Tuning a nanobody against a four-helix bundle

The target is a ClbS/DfsB family four-helix bundle protein from Chloroflexota: MDVIIFAREWSQPEANVRISAMSSVEQLLAELDGAREQLLVVIEMLPDEALIQPGAIGDWSIADVLVNLTVWESELVTALMQIEKGKRPTRLLAALAEAEAYNQARYEENQERELDRIFDDLIKVRLELEEWLETLNDRDLTDGQRYKWLNGRPLAHLIRQVTIENERRYLPAITHFAQQWQATQDEMEQGDVIPLATISILNTGE

The starting binder is a nanobody: QVQLQESGGGLVQPGGSLRLSCAASGTYFSVNSMGWYRQAPGKERELVASITKYGSTNYAESVEGRFTISRDNVKNTLYLQMNSLKPEDTAMYYCRDRIRRSWGQGTQVTVSS

Co-folded model of the target and the binder:
Amino acid sequence: MDVIIFAREWSQPEANVRISAMSSVEQLLAELDGAREQLLVVIEMLPDEALIQPGAIGDWSIADVLVNLTVWESELVTALMQIEKGKRPTRLLAALAEAEAYNQARYEENQERELDRIFDDLIKVRLELEEWLETLNDRDLTDGQRYKWLNGRPLAHLIRQVTIENERRYLPAITHFAQQWQATQDEMEQGDVIPLATISILNTGE
Amino acid sequence: QVQLQESGGGLVQPGGSLRLSCAASGTYFSVNSMGWYRQAPGKERELVASITKYGSTNYAESVEGRFTISRDNVKNTLYLQMNSLKPEDTAMYYCRDRIRRSWGQGTQVTVSS
Repeated sequence: MDVIIFAREWSQPEANVRISAMSSVEQLLAELDGAREQLLVVIEMLPDEALIQPGAIGDWSIADVLVNLTVWESELVTALMQIEKGKRPTRLLAALAEAEAYNQARYEENQERELDRIFDDLIKVRLELEEWLETLNDRDLTDGQRYKWLNGRPLAHLIRQVTIENERRYLPAITHFAQQWQATQDEMEQGDVIPLATISILNTGE
Repeated sequence: QVQLQESGGGLVQPGGSLRLSCAASGTYFSVNSMGWYRQAPGKERELVASITKYGSTNYAESVEGRFTISRDNVKNTLYLQMNSLKPEDTAMYYCRDRIRRSWGQGTQVTVSS
């Protein structure tokens, strides 16, 4: 079933060829958008209490994942500013070299952040990231020789690694957690309910 | 802050058409994924259609081919064109900013002879 306007254009024989000829920037923005859509589909109907409950991935809540996405996109914004000035993005490269320690430190630093603030920051950093990406041309993104510190890899590969691939990596665990939460809610609505506090204990592995 | 106001609902005969509008105010409409949802009496609220910043759309199976979601980022307005309406489309229709998690007040659509 297709009436997705974009997919409808894609399904036309010649439209598949012509409509898919987007610039590298437009393609990257569409990919960012698509990954975020997959996340939203999973979490949008969850109540706030589900979003902050630990245990969606290891000790993390879904809210902690949202913070993680935000801080990495913020590092990328800083990196793009440095790149625009002709500088090597040493801060982002250092974070990538020690990504697990970086993730743990940012997780620990943000434990007191309220959910409304987490969503606000997620929106704001993505907006800024997209504005910076729109300043790049196809050569900036796709020429593996454009930036020597990338060692033959195109900038678009780094951007995807930090954003889309990072977001996609969390999606299976978040999906599983959301499904368990929804199944618990469905059982309560059918009258064979376990109290929500008891179900939270079972779901989080306390 | 996002404020959402739906309009365009009403009574229509089966096979008819309606166009719903959602006027948004606030700083994030042009960058957020938006959606139309509906809630029939005695049922849970369900996603009808969604649209992202760059125009990628998704539709519930029950409305695919009949409904079209669109957005005008200049006017900060979300639209739902509903064609070939059926009695089972009768519901309160809601607009949502999916990232801010905010809802509109709803507009009633009634499909009846």

The site is largely helical. Acidic target residues, including Asp33, Glu37, Glu44, Asp48 and Asp120, surround the hydrophobic Leu40, Phe119, Ile123 and Leu127. All three of the binder's CDR loops make contact, as does its framework Tyr37. Numbering is sequential along each chain rather than by an antibody scheme. Every structure and every effect on binding here is computed, not measured.

The first design carries I99A, and its computed binding is far weaker than that of the start. The binder's Ile99 in CDR3 rests against target Leu40 and Ile123. Alanine is probably too short to cover this hydrophobic patch, although the variant gives no reliable pose to inspect.

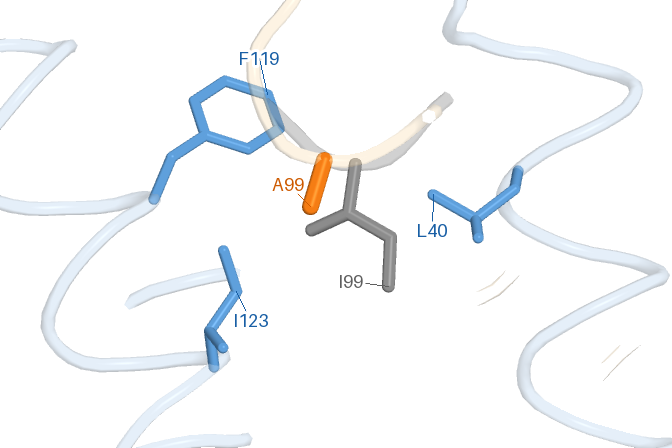
I99A near target Leu40, Phe119 and Ile123, with the old side chain gray, the new one orange and target residues blue. Dashes in these pictures mark polar contacts in a single prediction; a bond that most other predictions lack is treated as absent in the text.

With S50R, T52K and R100I, interaction is predicted to be strongly disfavored. In CDR2, Ser50 and Thr52 hydrogen-bond to target Glu37 and Asp33, while Arg100 in CDR3 pairs with target Asp120. The variant cannot be placed with confidence. Long side chains may crowd the CDR2 contact despite their complementary charge, but the lost salt bridge could matter too.

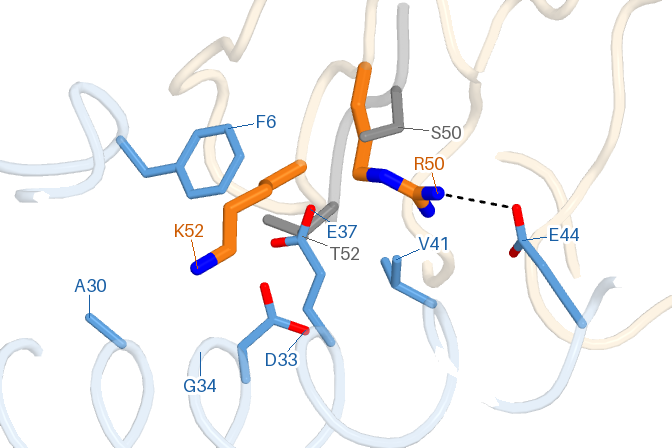
T52K and S50R near target Asp33 and Glu37.

S33F is likely beneficial for binding, relative to the start. The binder's Ser33 in CDR1 offers a hydrogen bond to target Glu37, whereas phenylalanine lies across target Asp33, Arg36, Glu37 and Leu40. Charged side chains have nonpolar stems, and covering these along with the leucine appears to be worth more than the bond. This becomes the best design so far.

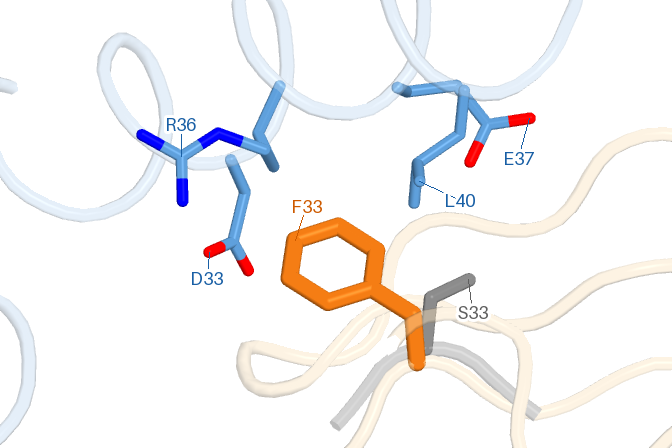
S33F with target Asp33, Arg36, Glu37 and Leu40.

Next come Y28A, Y54F and R101D, and predicted affinity worsens sharply. Tyr28 in CDR1 loses the ring that touches target Leu127, and Tyr54 in CDR2 loses its hydroxyl. Arg101 in CDR3, which forms a salt bridge to target Asp48, becomes an acid. Repulsion is plausible, but with three substitutions and no dependable pose the cause stays open.

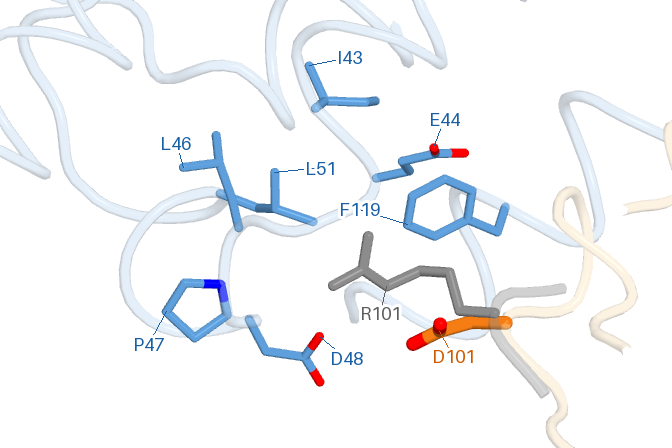
R101D laid onto the earlier design's pose, near target Glu44, Asp48 and Phe119.

For Y54S, S56R and I99Y, the computed verdict is unfavorable. Ser54 gives up the tyrosine's packing on target Leu29, Asp33 and Glu130. Arg56 in CDR2 reaches target Asp33, and Tyr99 hydrogen-bonds to target Arg36. The binder shifts, however, and its Phe33, Lys53 and Arg100 each lose packing, which may outweigh the gains.

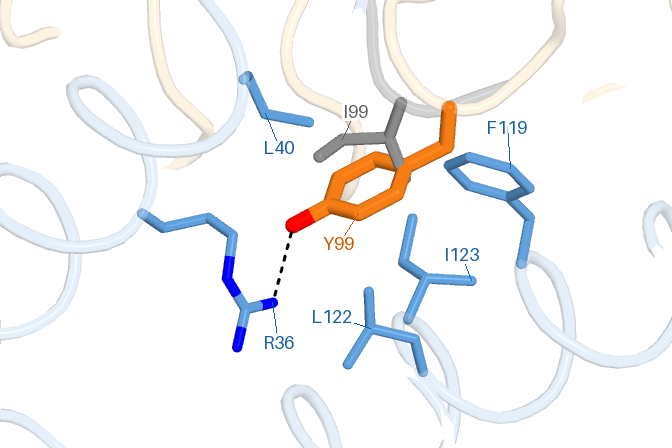
I99Y with target Arg36, Leu40, Leu122 and Ile123.

Computed binding with F33L, I99Y and R101G is much weaker. Leu33 keeps only target Leu40 from the phenylalanine's broad footprint, and Gly101 makes no lasting contact. Tyr99 again finds target Arg36, and in the shifted pose Arg100 takes over target Asp48. Those additions apparently cannot make up for the losses.

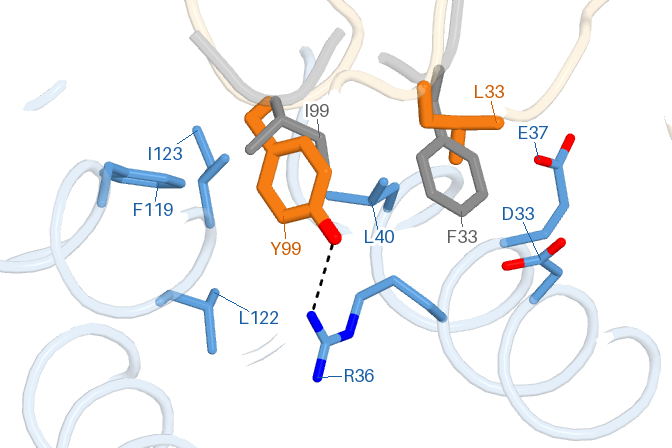
I99Y and F33L with target Arg36, Leu40 and Ile123.

Under V31G, K53H and S56R, interaction is expected to be favored. Gly31 in CDR1 lets go of target Leu127, which the binder's Asn32 and His53 now cover. His53 in CDR2 forfeits the lysine's salt bridge to target Glu130, while Arg56 reaches target Ala30 and Asp33, which serine did not steadily touch. No single substitution can take the credit, and all three join Phe33 in the best design so far.

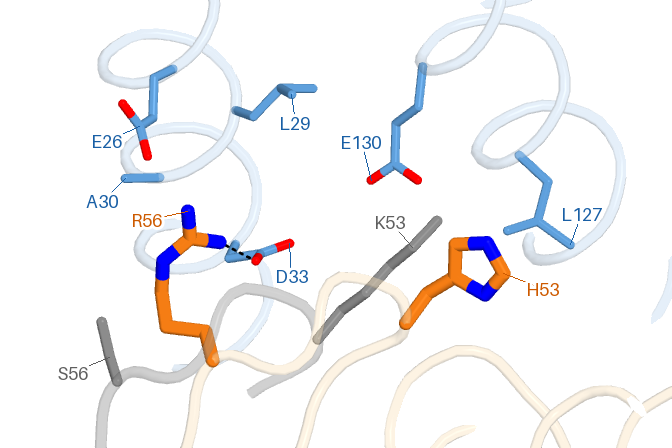
K53H and S56R with target Ala30, Asp33, Leu127 and Glu130.

The reversion F33S is likely detrimental to binding, relative to the best design so far. Serine only grazes target Leu40, where the ring also covered target Asp33 and Arg36. The binder moves, and its Asn32 and His53 leave target Leu127. This suggests that the ring helps seat the neighboring residues as well.

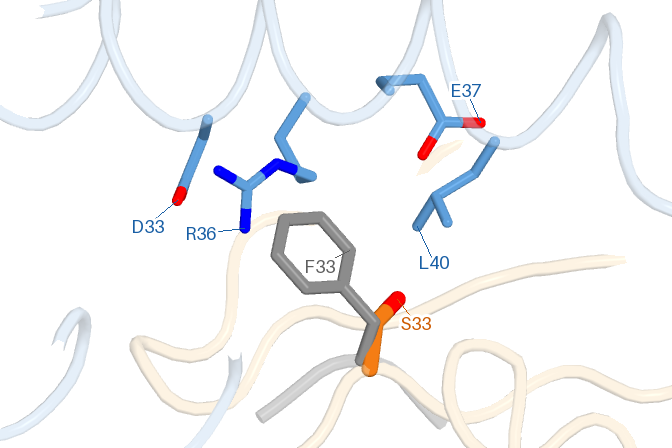
F33S with target Asp33, Arg36, Glu37 and Leu40.

With I99Y alone, predicted affinity is roughly maintained. Tyrosine keeps the isoleucine's contacts with target Leu40, Phe119, Leu122 and Ile123, and adds a hydrogen bond to target Arg36. The pose shifts and packing on target Leu127 is lost, so the changes may cancel. The best design so far keeps Ile99.

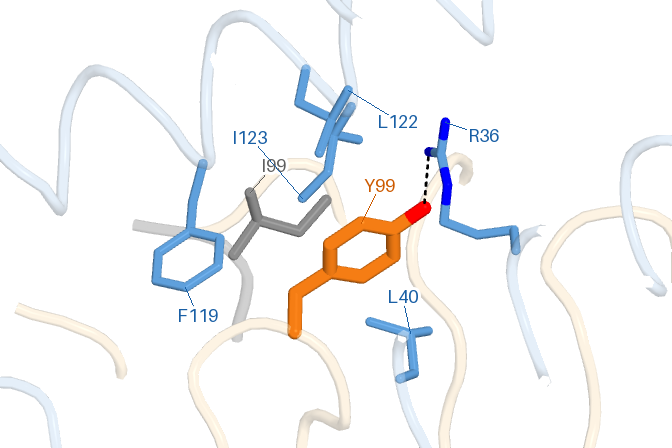
I99Y with target Arg36, Leu40, Phe119, Leu122 and Ile123.

Looking at R98T, the modelled verdict is strongly unfavorable. Arg98 in CDR3 forms salt bridges to both target Glu37 and Glu44, while the short, neutral threonine merely brushes target Leu40. The binder's Ser50 regains its bond to Glu37, apparently a poor replacement. As a lone substitution, this is good evidence that the position needs reach and positive charge.

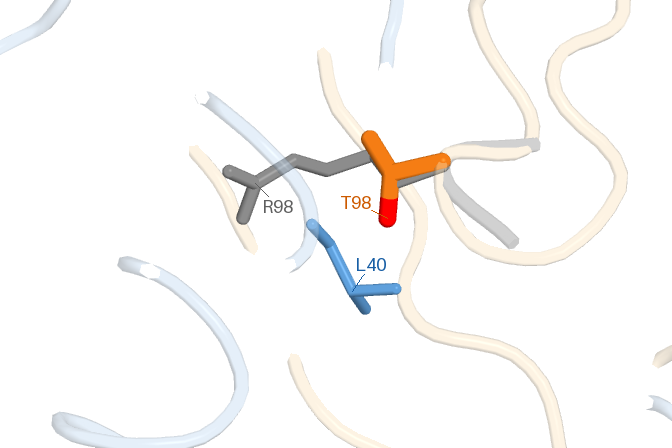
R98T near target Leu40, with the old binder laid onto the new pose.

For F33E, R56H and R98H, the computation gives far weaker binding. Glu33 replaces the binder's ring with a negative charge beside target acids. The shorter, mostly neutral histidines replace arginines that touched target Asp33 and bridged target Glu37 and Glu44. No credible pose emerges, and each change could contribute.

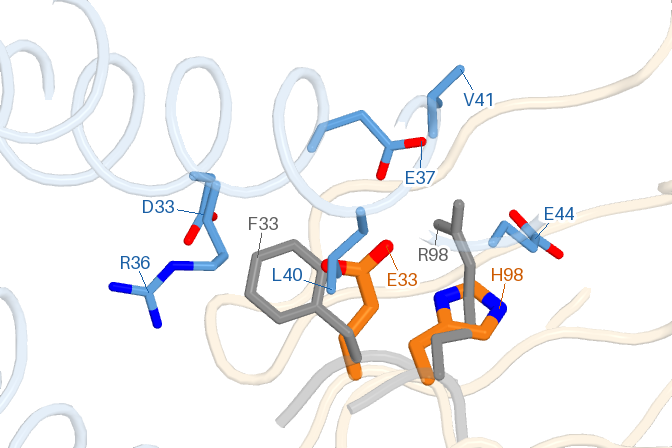
R98H and F33E laid onto the earlier design's pose, near target Asp33, Glu37 and Glu44.

Under F33V, R96S and R101P, interaction is predicted to be heavily disfavored. Val33 scarcely reaches target Leu40, and Ser96 in CDR3 drops the salt bridge to target Glu44. Pro101 touches Glu44 but cannot reproduce arginine's bonds to target Asp48 and the backbone of Ile43 and Leu46. The pose shifts and Arg100 again moves to Asp48, this time leaving target Asp120.

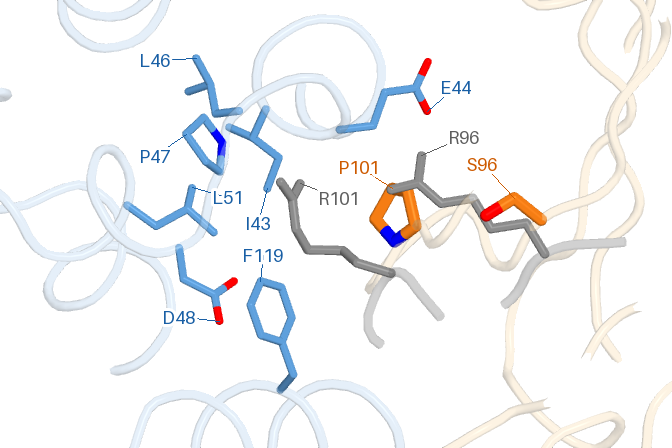
R101P and R96S near target Glu44, Leu46 and Asp48.

Together, Y28F, Y54S and I99Y are likely beneficial for binding. Phe28 settles on target Ile123, Lys124 and Leu127, where Tyr28 had ceased to make steady contact. Ser54 trades packing on target Glu130 and Glu134 for a hydrogen bond to target Asp33, and Tyr99 bonds to target Arg36. All three enter the best design so far. Y54S and I99Y were part of an earlier setback, and I99Y alone was neutral, so their value seems to depend on the surrounding residues.

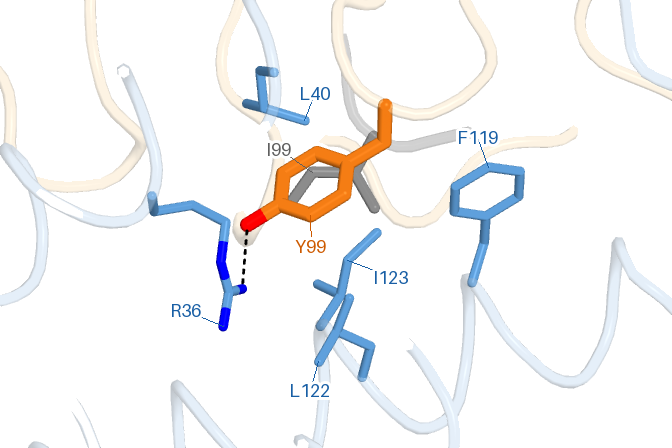
I99Y with target Arg36, Leu40, Phe119, Leu122 and Ile123.

With G31H, F33E and Y99N, predicted affinity falls steeply. His31 adds bulk where glycine lightly touched target Ile123 and Leu127. The other substitutions replace both rings that cover target Arg36 and Leu40 with polar groups. Lost hydrophobic packing is a reasonable inference, but there is no trustworthy pose to check it against.

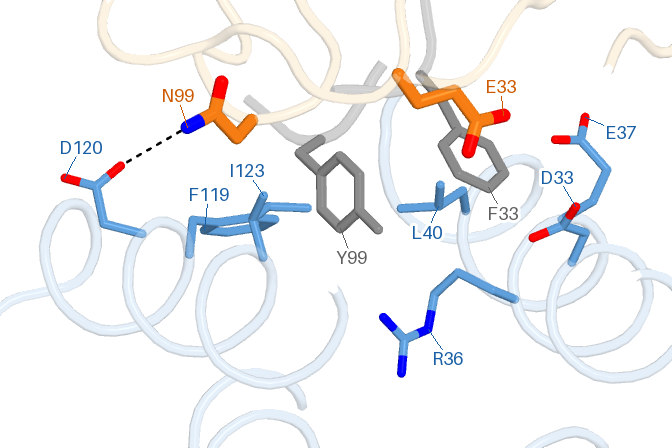
Y99N and F33E near target Arg36, Leu40 and Ile123.

For H53I, R96K and R100N, the computed verdict is very unfavorable. Ile53 still lies against target Leu127 and Glu130 but lacks histidine's hydrogen bond. Lys96 keeps the charge yet loses the bond to the backbone of target Glu44, and Asn100 gives up salt bridges to target Asp116 and Asp120. The binder shifts, and Phe33 and Arg56 lose contact with target Asp33.

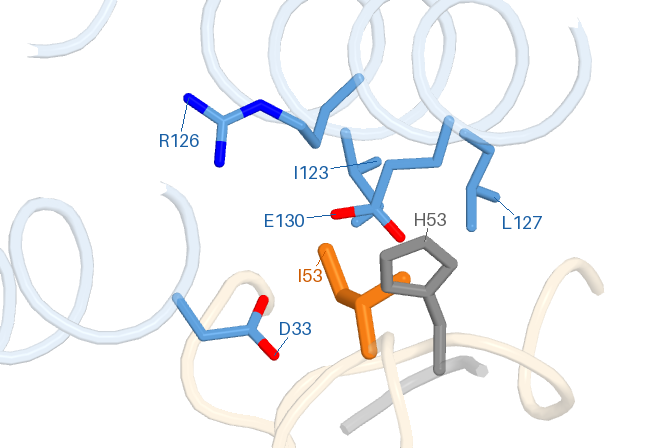
H53I with target Ile123, Leu127 and Glu130.

The best design overall carries Y28F, V31G, S33F, K53H, Y54S, S56R and I99Y. It has a confidently modelled interface and is predicted to bind far better than the start: QVQLQESGGGLVQPGGSLRLSCAASGTFFSGNFMGWYRQAPGKERELVASITHSGRTNYAESVEGRFTISRDNVKNTLYLQMNSLKPEDTAMYYCRDRYRRSWGQGTQVTVSS

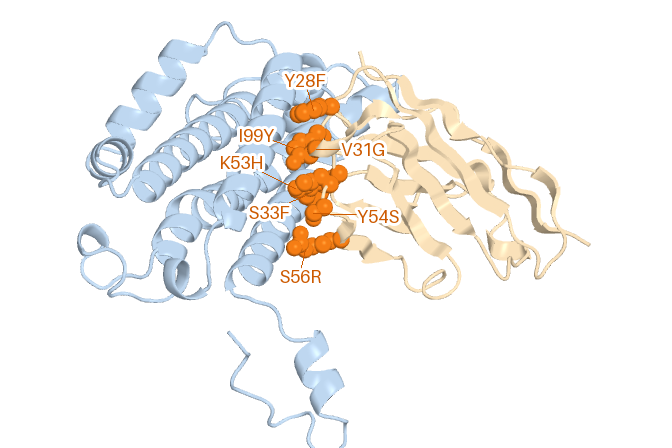
The final complex, with the target pale blue, the binder pale orange and side chains that differ from the start as orange spheres.

For this target, the predictions favor a hydrophobic center bordered by arginines. Single substitutions give the clearest evidence. Binder position 33 favors phenylalanine over target Arg36 and Leu40, position 99 needs a large side chain such as isoleucine or tyrosine between target Leu40 and Ile123, and position 98 favors arginine bridging target Glu37 and Glu44.

The evidence from combined substitutions is less direct. It favors keeping Arg96, Arg100 and Arg101 opposite target Glu44, Asp116, Asp120 and Asp48. It also supports Phe28 and His53 near target Leu127, with Gly31 alongside, and Thr52, Ser54 and Arg56 around target Asp33.

The predictions argue against shrinking binder position 33 or 99, replacing the CDR3 arginines, or placing acids against this acidic surface. Added positive charge is no guarantee either, since the design with long basic residues at positions 50 and 52 fares poorly. Each substitution has to be judged with its neighbors, because a new contact can move the binder and undo others.